The target is a bacterial DUF86 domain-containing protein.

Target sequence, whose residues are written without a prefix: MDRDRAYIFDITEAARLALSYVDDLTLKDFLLDTRCQDAVIRRIEVNGEAARRVSSQTRELHPEIPWAAMIGMRNLMIHDYDDVDMDIVWDTVHRDLPELLALLDPLAPESKG

Starting antibody Fv, numbered sequentially along its heavy (H:) and light (L:) chains: VH: EVQLQQSGAELVKPGASVKLSCTASGFKAKDDYQHWVKQRPEQGLEWIGRINLEYDIIKYDPKFQGKATITADTSSNSAYLQLSSLTSEDTAVYYCSRFRFFWNTWYWGQGTLVTVSA VL: DIQMTQSPSSLSASLGGKVTITCKASQDNLIMFAWYQHKPGKGPRLLIHYVSSLAPGIPSRFSGSGSGRDYSFSISNLEPEDIATYYCLQYLRRLTFGGGTKLEIK

Backbone model:
Amino acid sequence: MDRDRAYIFDITEAARLALSYVDDLTLKDFLLDTRCQDAVIRRIEVNGEAARRVSSQTRELHPEIPWAAMIGMRNLMIHDYDDVDMDIVWDTVHRDLPELLALLDPLAPESKG
Amino acid sequence: EVQLQQSGAELVKPGASVKLSCTASGFKAKDDYQHWVKQRPEQGLEWIGRINLEYDIIKYDPKFQGKATITADTSSNSAYLQLSSLTSEDTAVYYCSRFRFFWNTWYWGQGTLVTVSA
Amino acid sequence: DIQMTQSPSSLSASLGGKVTITCKASQDNLIMFAWYQHKPGKGPRLLIHYVSSLAPGIPSRFSGSGSGRDYSFSISNLEPEDIATYYCLQYLRRLTFGGGTKLEIK
């Protein structure tokens, strides 16, 4: 139980960091910035690894959280990155992670602020 | 609740063009990818292409380059498929769909039958 | 381009029974891989995504698995509502569908 809260914290922090990396960027900027792309991909991997480590009990209690999607994105970044369009990565960070964070907010144990 | 409403059935002549529409309601879907898919009678589903509605990024299957033109109007939350130089091979049901990798949610329109007849 | 070979093309089974449908991909280790149900007059319905994860609201009698190039989909405890055509789908850069399997229940 307490380990799951730590993993949920890690999910949240990886998502916040990924958002911070694209702050004030356009999609065009992101598509030209391979360092930012690599940093974002790393955060997506960390996000999905933390999600993978959350217990099945906790995941079943919170079916509104997209556990499979986070784990799937991590697996994609590790194994199939050559096939990933960077606009899909951008959409994950820019559009999907803010909504994920809103869903995680009730579960977050504390903010380091 | 998100719904995709497609325009009505079309009966058109060979060589003509047709423009199909797909309008989302229930909101917050403007930043999704919207796909177009073709289904011919007794055949499977074929992907035509997709559009990112926010950034106007369009990708097509090579088989449909020059046949299909995908456009969108974000103010009306609508996407369009134009098919040109119609032949009998274009007689099919055309579906619009929205899919986001992250949310596990697929929405499909009801389909639009296009019949190409002399 | 990825090609998907789905088999069988049609299948007949009894109520309460179990069926298994397979897809063979032309490329290894697909992750963005799904199974769809399609009924006449309705849009396709997502059943399984990420190879093996149930879509929201889909009962656990539906299952998927796979690795390498070989993917399978099963329905247990068949119900009359399961009469449909089923498709495998790869959905990374484009949507690539299998040829479909028409399921009949006797």
């Amino acid at each position: 139980m307490d380990r799951d809260r730590a993993y949920i914290f890690d999910i949240t922090e990886a998502a916040r960091l990924a958002l911070s990396y694209v702050d004030d960027l356009t999609l065009k900027d992101f598509l030209l910035d391979t360092r930012c792309q690599d940093a974002v991909i790393r955060r997506i991997e960390v996000n999905g690894e933390a999600a993978r480590r959350v217990s099945s009990q906790t995941r079943e209690l919170h079916p509104e959280i997209p556990w499979a999607a986070m784990i799937g994105m991590r697996n994609l970044m590790i194994h199939d990155y050559d096939d990933v369009d960077m606009d899909i990565v951008w959409d994950t960070v820019h559009r999907d992670l803010p909504e994920l964070l809103a869903l995680l907010d009730p579960l977050a144990p504390e903010s380091k602020g | 609740e998100v719904q995709l409403q497609q325009s009505g059935a079309e009966l058109v002549k060979p060589g003509a063009s047709v423009k199909l529409s797909c309008t989302a309601s229930g909101f917050k879907a403007k930043d999704d990818y919207q796909h177009w898919v073709k289904q011919r009678p007794e055949q499977g589903l074929e992907w035509i292409g997709r559009i990112n509605l926010e950034y106007d990024i369009i990708k097509y299957d090579p088989k449909f380059q020059g046949k299909a033109t995908i456009t969108a109007d974000t103010s009306s939350n609508s996407a369009y498929l134009q098919l040109s130089s119609l032949t009998s091979e274009d007689t099919a049901v055309y579906y619009c769909s929205r899919f986001r990798f992250f949310w596990n949610t697929w929405y499909w329109g009801q389909g639009t039958l296009v019949t190409v007849s002399a | 381009d990825i090609q998907m070979t789905q088999s069988p093309s049609s299948l007949s089974a009894s109520l309460g029974g179990k069926v298994t449908i397979t897809c063979k991909a032309s490329q290894d280790n697909l992750i963005m891989f799904a199974w769809y149900q399609h009924k006449p007059g309705k849009g396709p319905r997502l059943l399984i995504h990420y190879v093996s994860s149930l879509a929201p609201g889909i009962p656990s009698r539906f299952s998927g698995s796979g690795s390498g190039r070989d993917y399978s989909f099963s329905i247990s405890n068949l119900e009359p509502e399961d009469i449909a055509t089923y498709y495998c789908l790869q959905y990374l850069r484009r949507l690539t569908f299998g040829g479909g399997t028409k399921l009949e229940i006797k």

Every structure and effect on binding described here comes from computation, not from experiment.

What would you expect H:F102I to do to binding? It is predicted to weaken it, so the starting design remains the incumbent. In CDR-H3, the phenylalanine lies against target residues P66, A69, M70, T92, D96 and L100. Isoleucine loses P66, M70 and L100, which suggests that this largely nonpolar patch needs a broad ring to cover it.

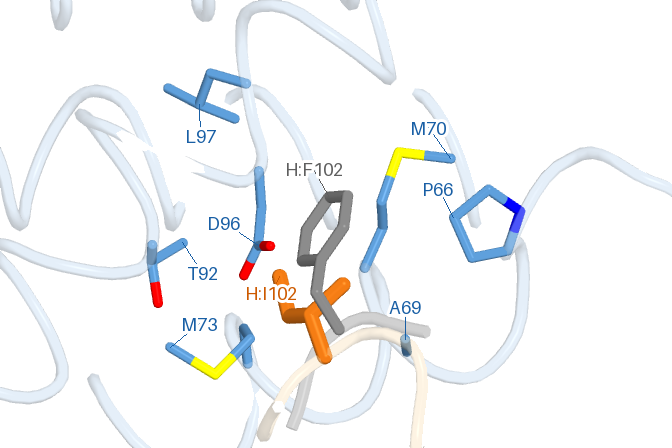
H:F102I, with the old side chain in gray, the new one in orange and target residues, including P66, M70 and T92, in blue. These views use one predicted model apiece and draw its polar contacts as dashes; the text goes by what most predictions agree on, which may be fewer bonds.

Should H:W103D + L:M32Y + L:H49I be considered a gain-of-binding mutant? No, it is predicted to lose a great deal. In CDR-H3, H:W103 covered P66, E99, L100 and L103 and hydrogen-bonded to D96, while L:M32 touched L76 and the framework's L:H49 grazed A68. The mutant cannot be placed reliably, but an aspartate would plausibly be repelled by D96 and E99.

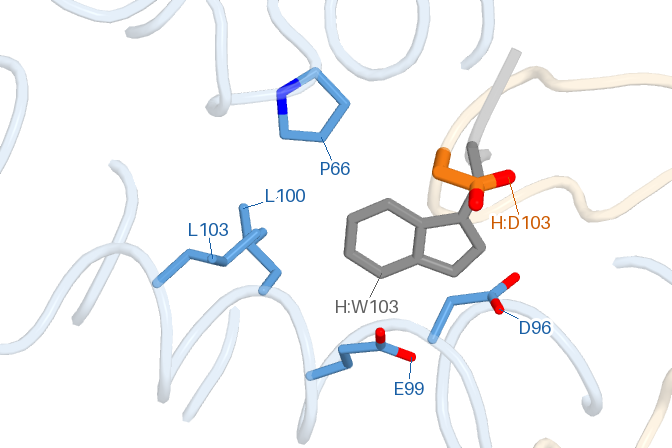
H:W103D laid onto the incumbent's pose, near target D96, E99 and L100.

Is H:Y33R + H:R100K + H:F102I a gain, a loss or neutral? A predicted loss. H:Y33 hydrogen-bonded to D87 and D91, and H:R100 formed salt bridges with D96 and E99. The new contacts are uncertain, and because H:F102I was unfavorable alone, the result says little about the other two mutations.

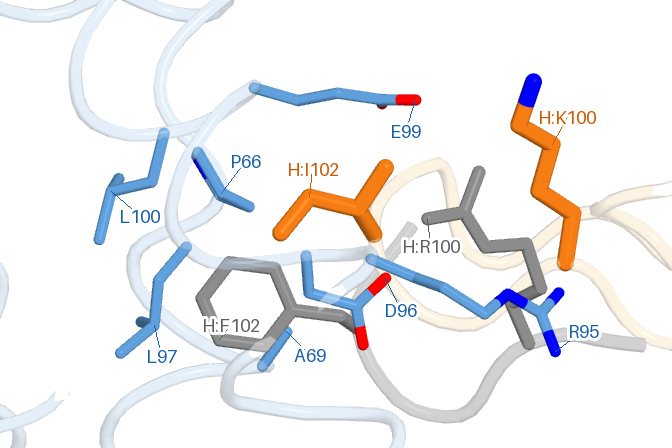
H:F102I + H:R100K near target P66, D96 and E99.

Compared with the incumbent, does H:R100G + L:M32F improve binding? Yes, predicted binding improves, and this mutant becomes the incumbent. In CDR-L1, L:F32 trades methionine's contact with L76 for A69, G72 and M73, a helix face whose small residues probably leave room for a flat ring. Glycine in CDR-H3 gives up the salt bridges to D96 and E99. Neither mutation can be credited alone.

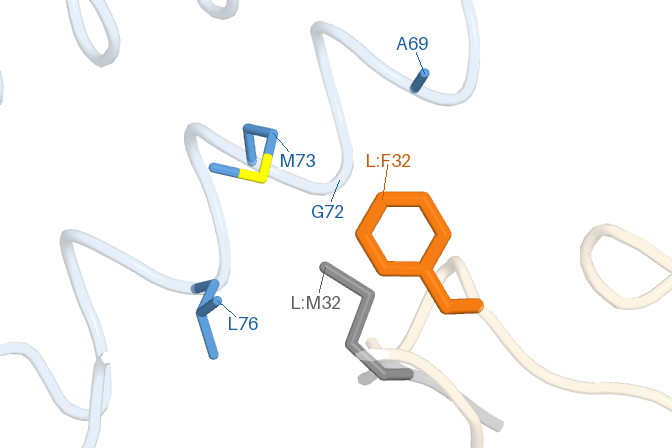
L:M32F beside target A69, G72, M73 and L76.

Assume H:F101S + L:L92R + L:R93K is introduced. Is binding predicted to drop? Yes, sharply. In CDR-H3, H:F101 rested on M73 and I88. In CDR-L3, L:L92 touched L76 and I88, and L:R93 paired with D83. No dependable model of the new complex emerges, though a small, polar serine seems a poor substitute for a ring on nonpolar side chains.

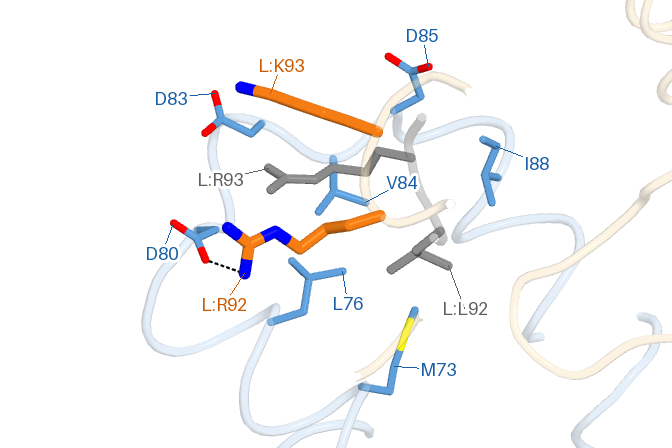
L:L92R + L:R93K near target L76, D80, D83 and I88.

Does L:F32Y disrupt association with the target? Yes, the predicted disruption is severe. Tyrosine hydrogen-bonds to the backbone of A69 and keeps G72, but no longer packs against A69 or M73, and H:F101 loses M73 too. The added hydroxyl appears to spoil a close fit, at a cost the hydrogen bond does not repay.

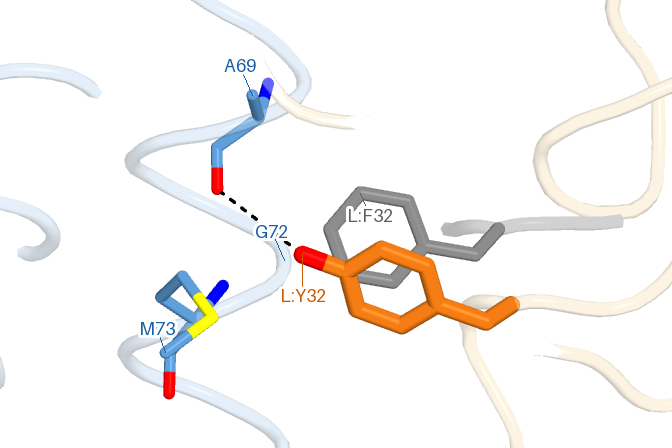
L:F32Y beside target A69, G72 and M73.

What, if anything, would H:W103A do to binding? It is expected to weaken it greatly. Alanine removes the indole that spanned P66, D96, E99, L100 and L103 and donated a hydrogen bond to D96. Although the mutant's placement is uncertain, this lone mutation points to the tryptophan as an anchor.

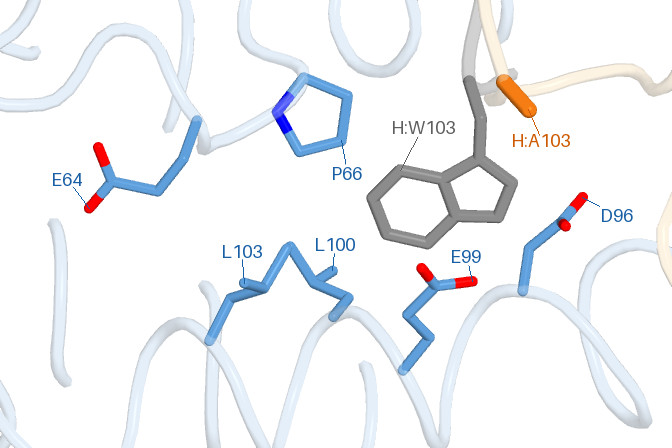
H:W103A near target P66, D96, E99 and L103.

Does H:D31R + H:Y33R + H:F102Y count as a gain-of-binding mutant? Yes, it gains predicted binding, and all three mutations are carried forward. In CDR-H1, H:D31 had no stable contact in the incumbent, whereas H:R31 forms a salt bridge with E99, albeit near the positive R95. H:R33 keeps I88 and replaces a hydrogen bond to D91 with a salt bridge. H:Y102 retains the old ring's contacts except M70. Positive charge plausibly suits this acidic helix, though the contributions cannot be separated.

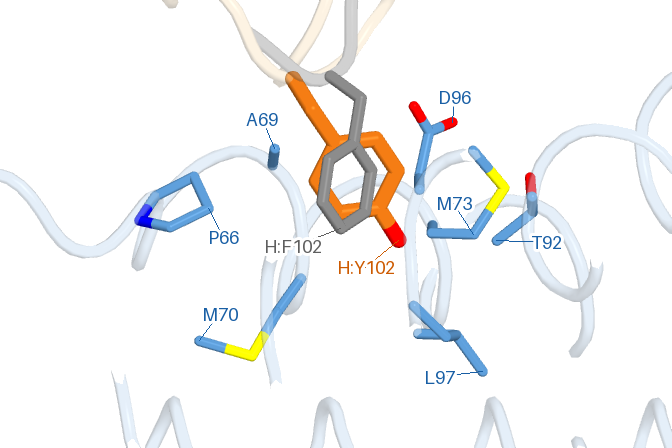
H:F102Y among target P66, A69, M70, T92 and D96.

How would you label H:I57V + H:Y102M + L:I31G: gain, loss or neutral? A large predicted loss. In CDR-H2, the shorter H:V57 only brushes D87. H:M102 picks up M70 but leaves A69 and T92, and L:G31 has no side chain to replace isoleucine against A68 and G72. Thinner packing across three loops is the likely cause.

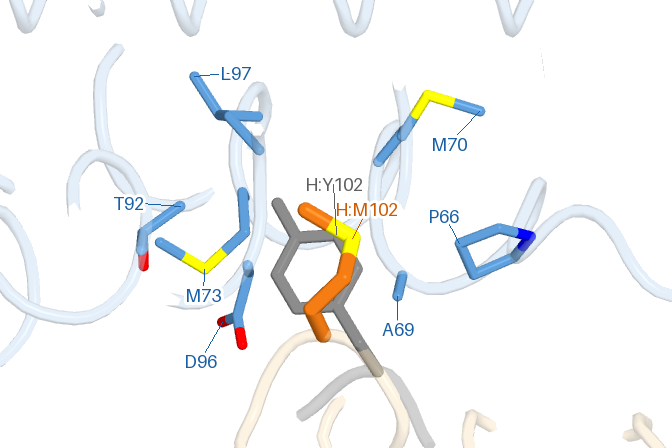
H:Y102M among target P66, A69, M70 and T92.

Does H:R31L + H:I58T + H:Y102M bind better than the incumbent? No, computed binding declines. H:L31 gives up the salt bridge to E99 and merely skims R95, while H:M102 loses T92. Neither isoleucine nor threonine at H:58 holds a target contact, so the lost charge and ring are the likelier explanations.

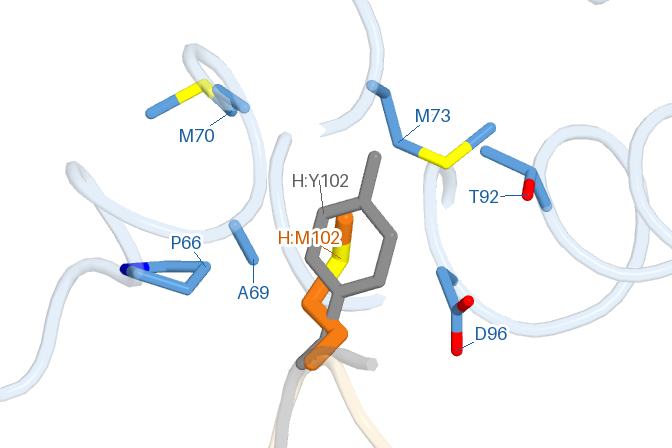
H:Y102M near target P66, A69, T92 and D96.

Suppose L:I31V + L:F32W + L:R93M is introduced. Would binding fall? No, it is predicted to stay about level, and the incumbent is kept. Valine preserves the contacts with A68 and G72, and tryptophan those with A69, G72 and M73. L:M93 loses a hydrogen bond to the backbone of D83 but lies along D83, V84, D85 and I88, which may compensate.

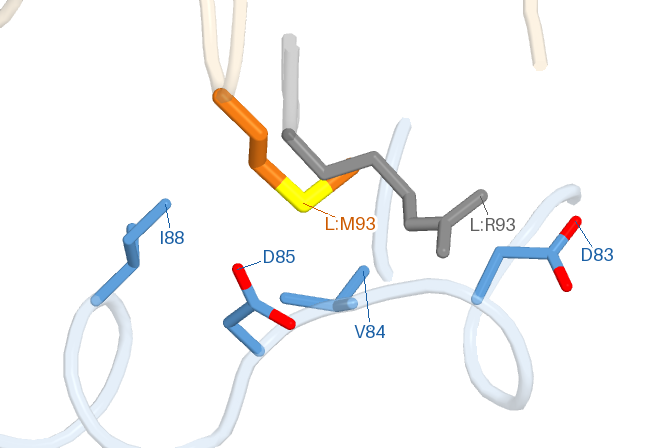
L:R93M beside target D83, V84, D85 and I88.

Does L:L92R disrupt association? No, it is predicted to promote it, and the mutant becomes the incumbent. Arginine keeps leucine's contact with L76, adds H79 and forms a salt bridge with D80, while neighboring L:R93 gains one with D83. Its long stem probably does leucine's job as its charged tip reaches the acidic loop. The earlier loss with this mutation therefore probably arose from its companions.

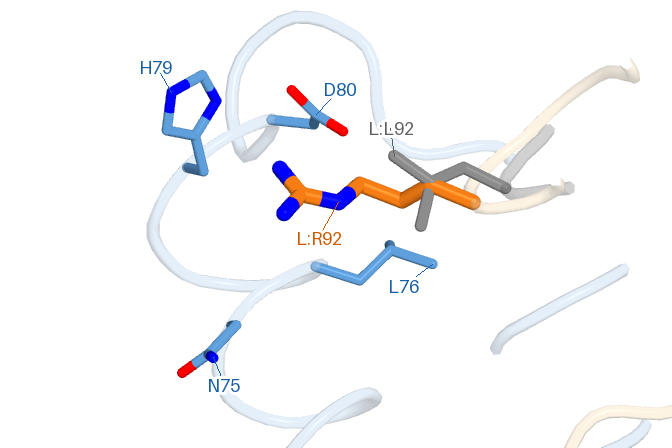
L:L92R beside target N75, L76, H79 and D80.

What effect would you expect from H:R50L + H:Y102F? Much weaker predicted binding. In CDR-H2, leucine abandons arginine's salt bridges to D85 and D87, and the one between H:R33 and D91 disappears as well. H:F102 touches the same residues as the tyrosine, so the missing charge pairs seem the more likely cause.

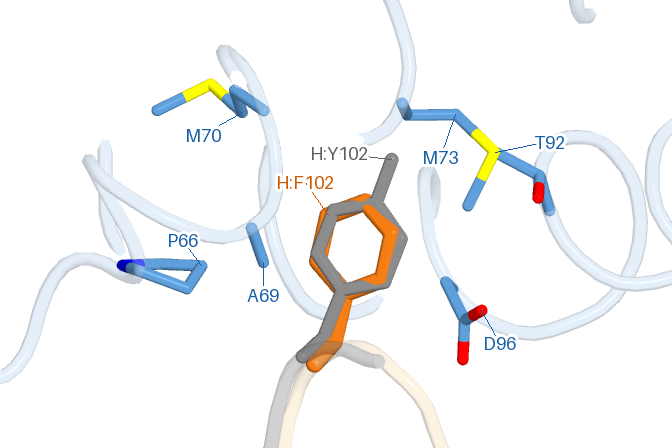
H:Y102F among target P66, A69, T92 and D96.

Is H:N52K + L:R92Y + L:R93E a gain-of-binding mutant? No, the computed loss is large. H:N52 hydrogen-bonded to D91, and the two light-chain arginines paired with D80 and D83. Where the mutant sits is unclear, but removing both arginines and offering a glutamate to an acidic loop could turn attraction into repulsion.

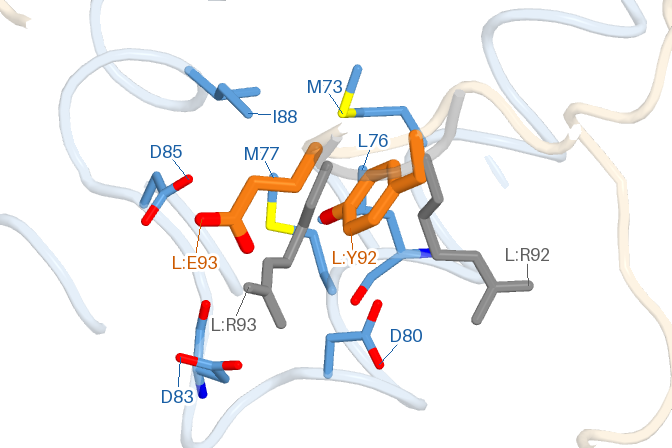
L:R92Y + L:R93E laid onto the incumbent's pose, near target L76, D80, D83 and D85.

Would you call H:Y102I + H:W103F + L:I31N a gain, a loss or neutral? A heavy predicted loss. The mutations remove the ring at H:102, the indole that hydrogen-bonded to D96 and the nonpolar side chain against A68 and G72. Any of these could matter, and the modelled complex is too uncertain to distinguish them.

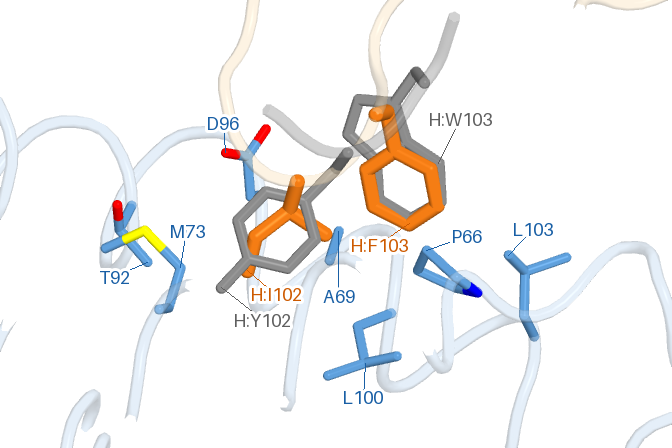
H:Y102I + H:W103F near target P66, T92, D96 and L100.

Set against the incumbent, does H:R50Y + H:E54Y + H:Y55V improve binding? No, predicted binding is on a par, and the incumbent stays. Within CDR-H2, H:Y50 replaces the salt bridges to D85 and D87 with a hydrogen bond to D87, and H:V55 keeps L27 but loses W90. H:Y54 gives up a salt bridge to R95, instead resting against W90 and R95 and hydrogen-bonding to target H94. These exchanges seem to balance, so arginine at H:50 is replaceable in this setting.

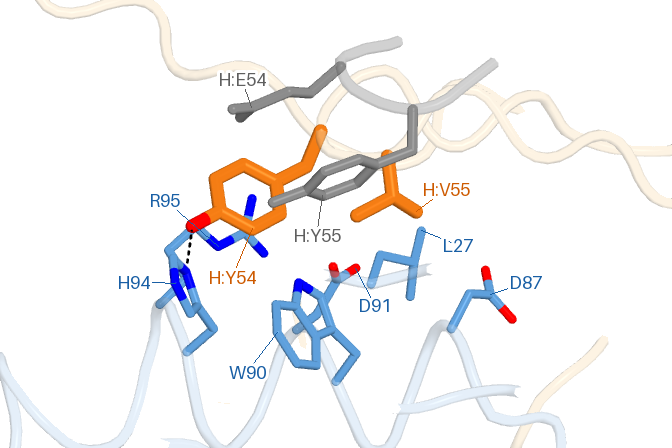
H:E54Y + H:Y55V near target L27, W90, H94 and R95.

If H:N52H is introduced, is binding predicted to drop? No, it is predicted to rise, and the mutation is carried forward. This CDR-H2 histidine keeps asparagine's hydrogen bond to D91 and also presses against D87 and D91. The ring probably fills more space while preserving the polar link. Elsewhere, H:F101 gains L76 and H:W103 loses L100.

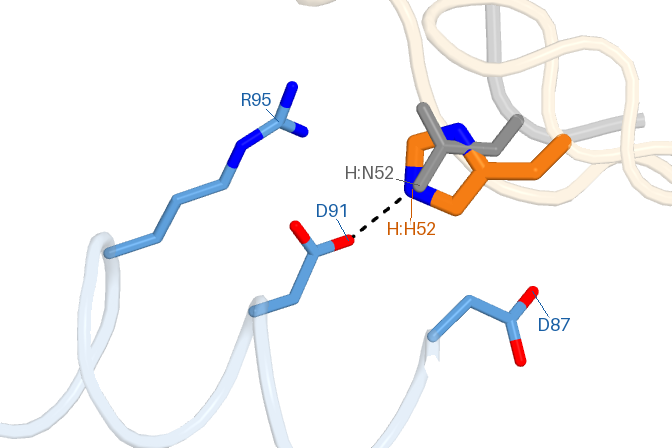
H:N52H beside target D87, D91 and R95.

Does H:K30T + H:F99E + H:F101S disrupt association? Yes, modelled association is greatly weakened. H:T30 loses lysine's salt bridge to target E99, and H:S101 leaves M73, L76 and I88, only grazing D96. H:99 has no lasting target contact before or after. H:Y102 also loses T92, and H:W103 its hydrogen bond to D96, suggesting that the disturbance spreads along CDR-H3.

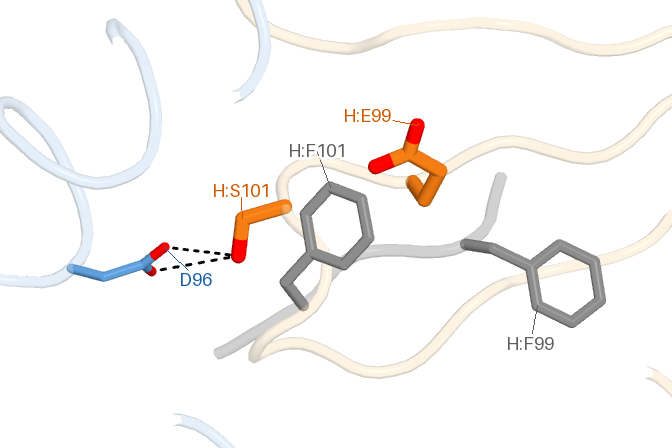
H:F99E + H:F101S near target D96, with the incumbent laid onto the mutant's pose.

The best design overall is the incumbent established by H:N52H. It carries H:D31R + H:Y33R + H:N52H + H:R100G + H:F102Y + L:M32F + L:L92R, has a confidently modelled interface and is predicted to bind far better than the start.

Its sequence is: VH: EVQLQQSGAELVKPGASVKLSCTASGFKAKRDRQHWVKQRPEQGLEWIGRIHLEYDIIKYDPKFQGKATITADTSSNSAYLQLSSLTSEDTAVYYCSRFGFYWNTWYWGQGTLVTVSA VL: DIQMTQSPSSLSASLGGKVTITCKASQDNLIFFAWYQHKPGKGPRLLIHYVSSLAPGIPSRFSGSGSGRDYSFSISNLEPEDIATYYCLQYRRRLTFGGGTKLEIK

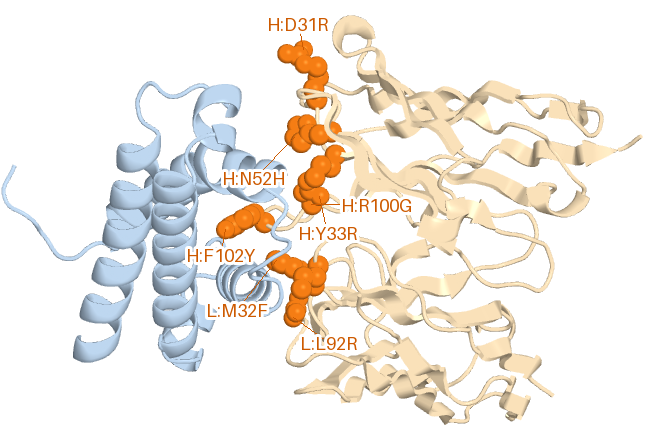
The whole final complex, with the target in pale blue, the binder in pale orange and side chains that differ from the start as orange spheres.

Against this target, the predictions favor an aromatic core in CDR-H3: phenylalanine at H:101 against M73, L76 and I88, tyrosine or phenylalanine at H:102 over P66, A69, T92 and D96, and tryptophan at H:103, hydrogen-bonded to D96. Beside it, the helix face around G72 appears to suit isoleucine or valine at L:31 and phenylalanine or tryptophan at L:32.

Around that core, they favor positive charges and hydrogen-bond donors facing the target's acidic residues. The clearest cases, each tested alone, are arginine at L:92 near L76, H79 and D80, and histidine at H:52 against D87 and D91. Arginines at H:31, H:33 and H:50 have support only from combined mutations. Individual pairings shift: in the final model, target E99 and D80 form salt bridges with H:K30 and L:R93, so the charge of a patch may matter more than any one pair.

The predictions argue against shrinking the CDR-H3 rings and against tyrosine at L:32. With less certainty, they also argue against placing acids opposite the target's acidic patches, or removing salt bridges without adding contacts in return.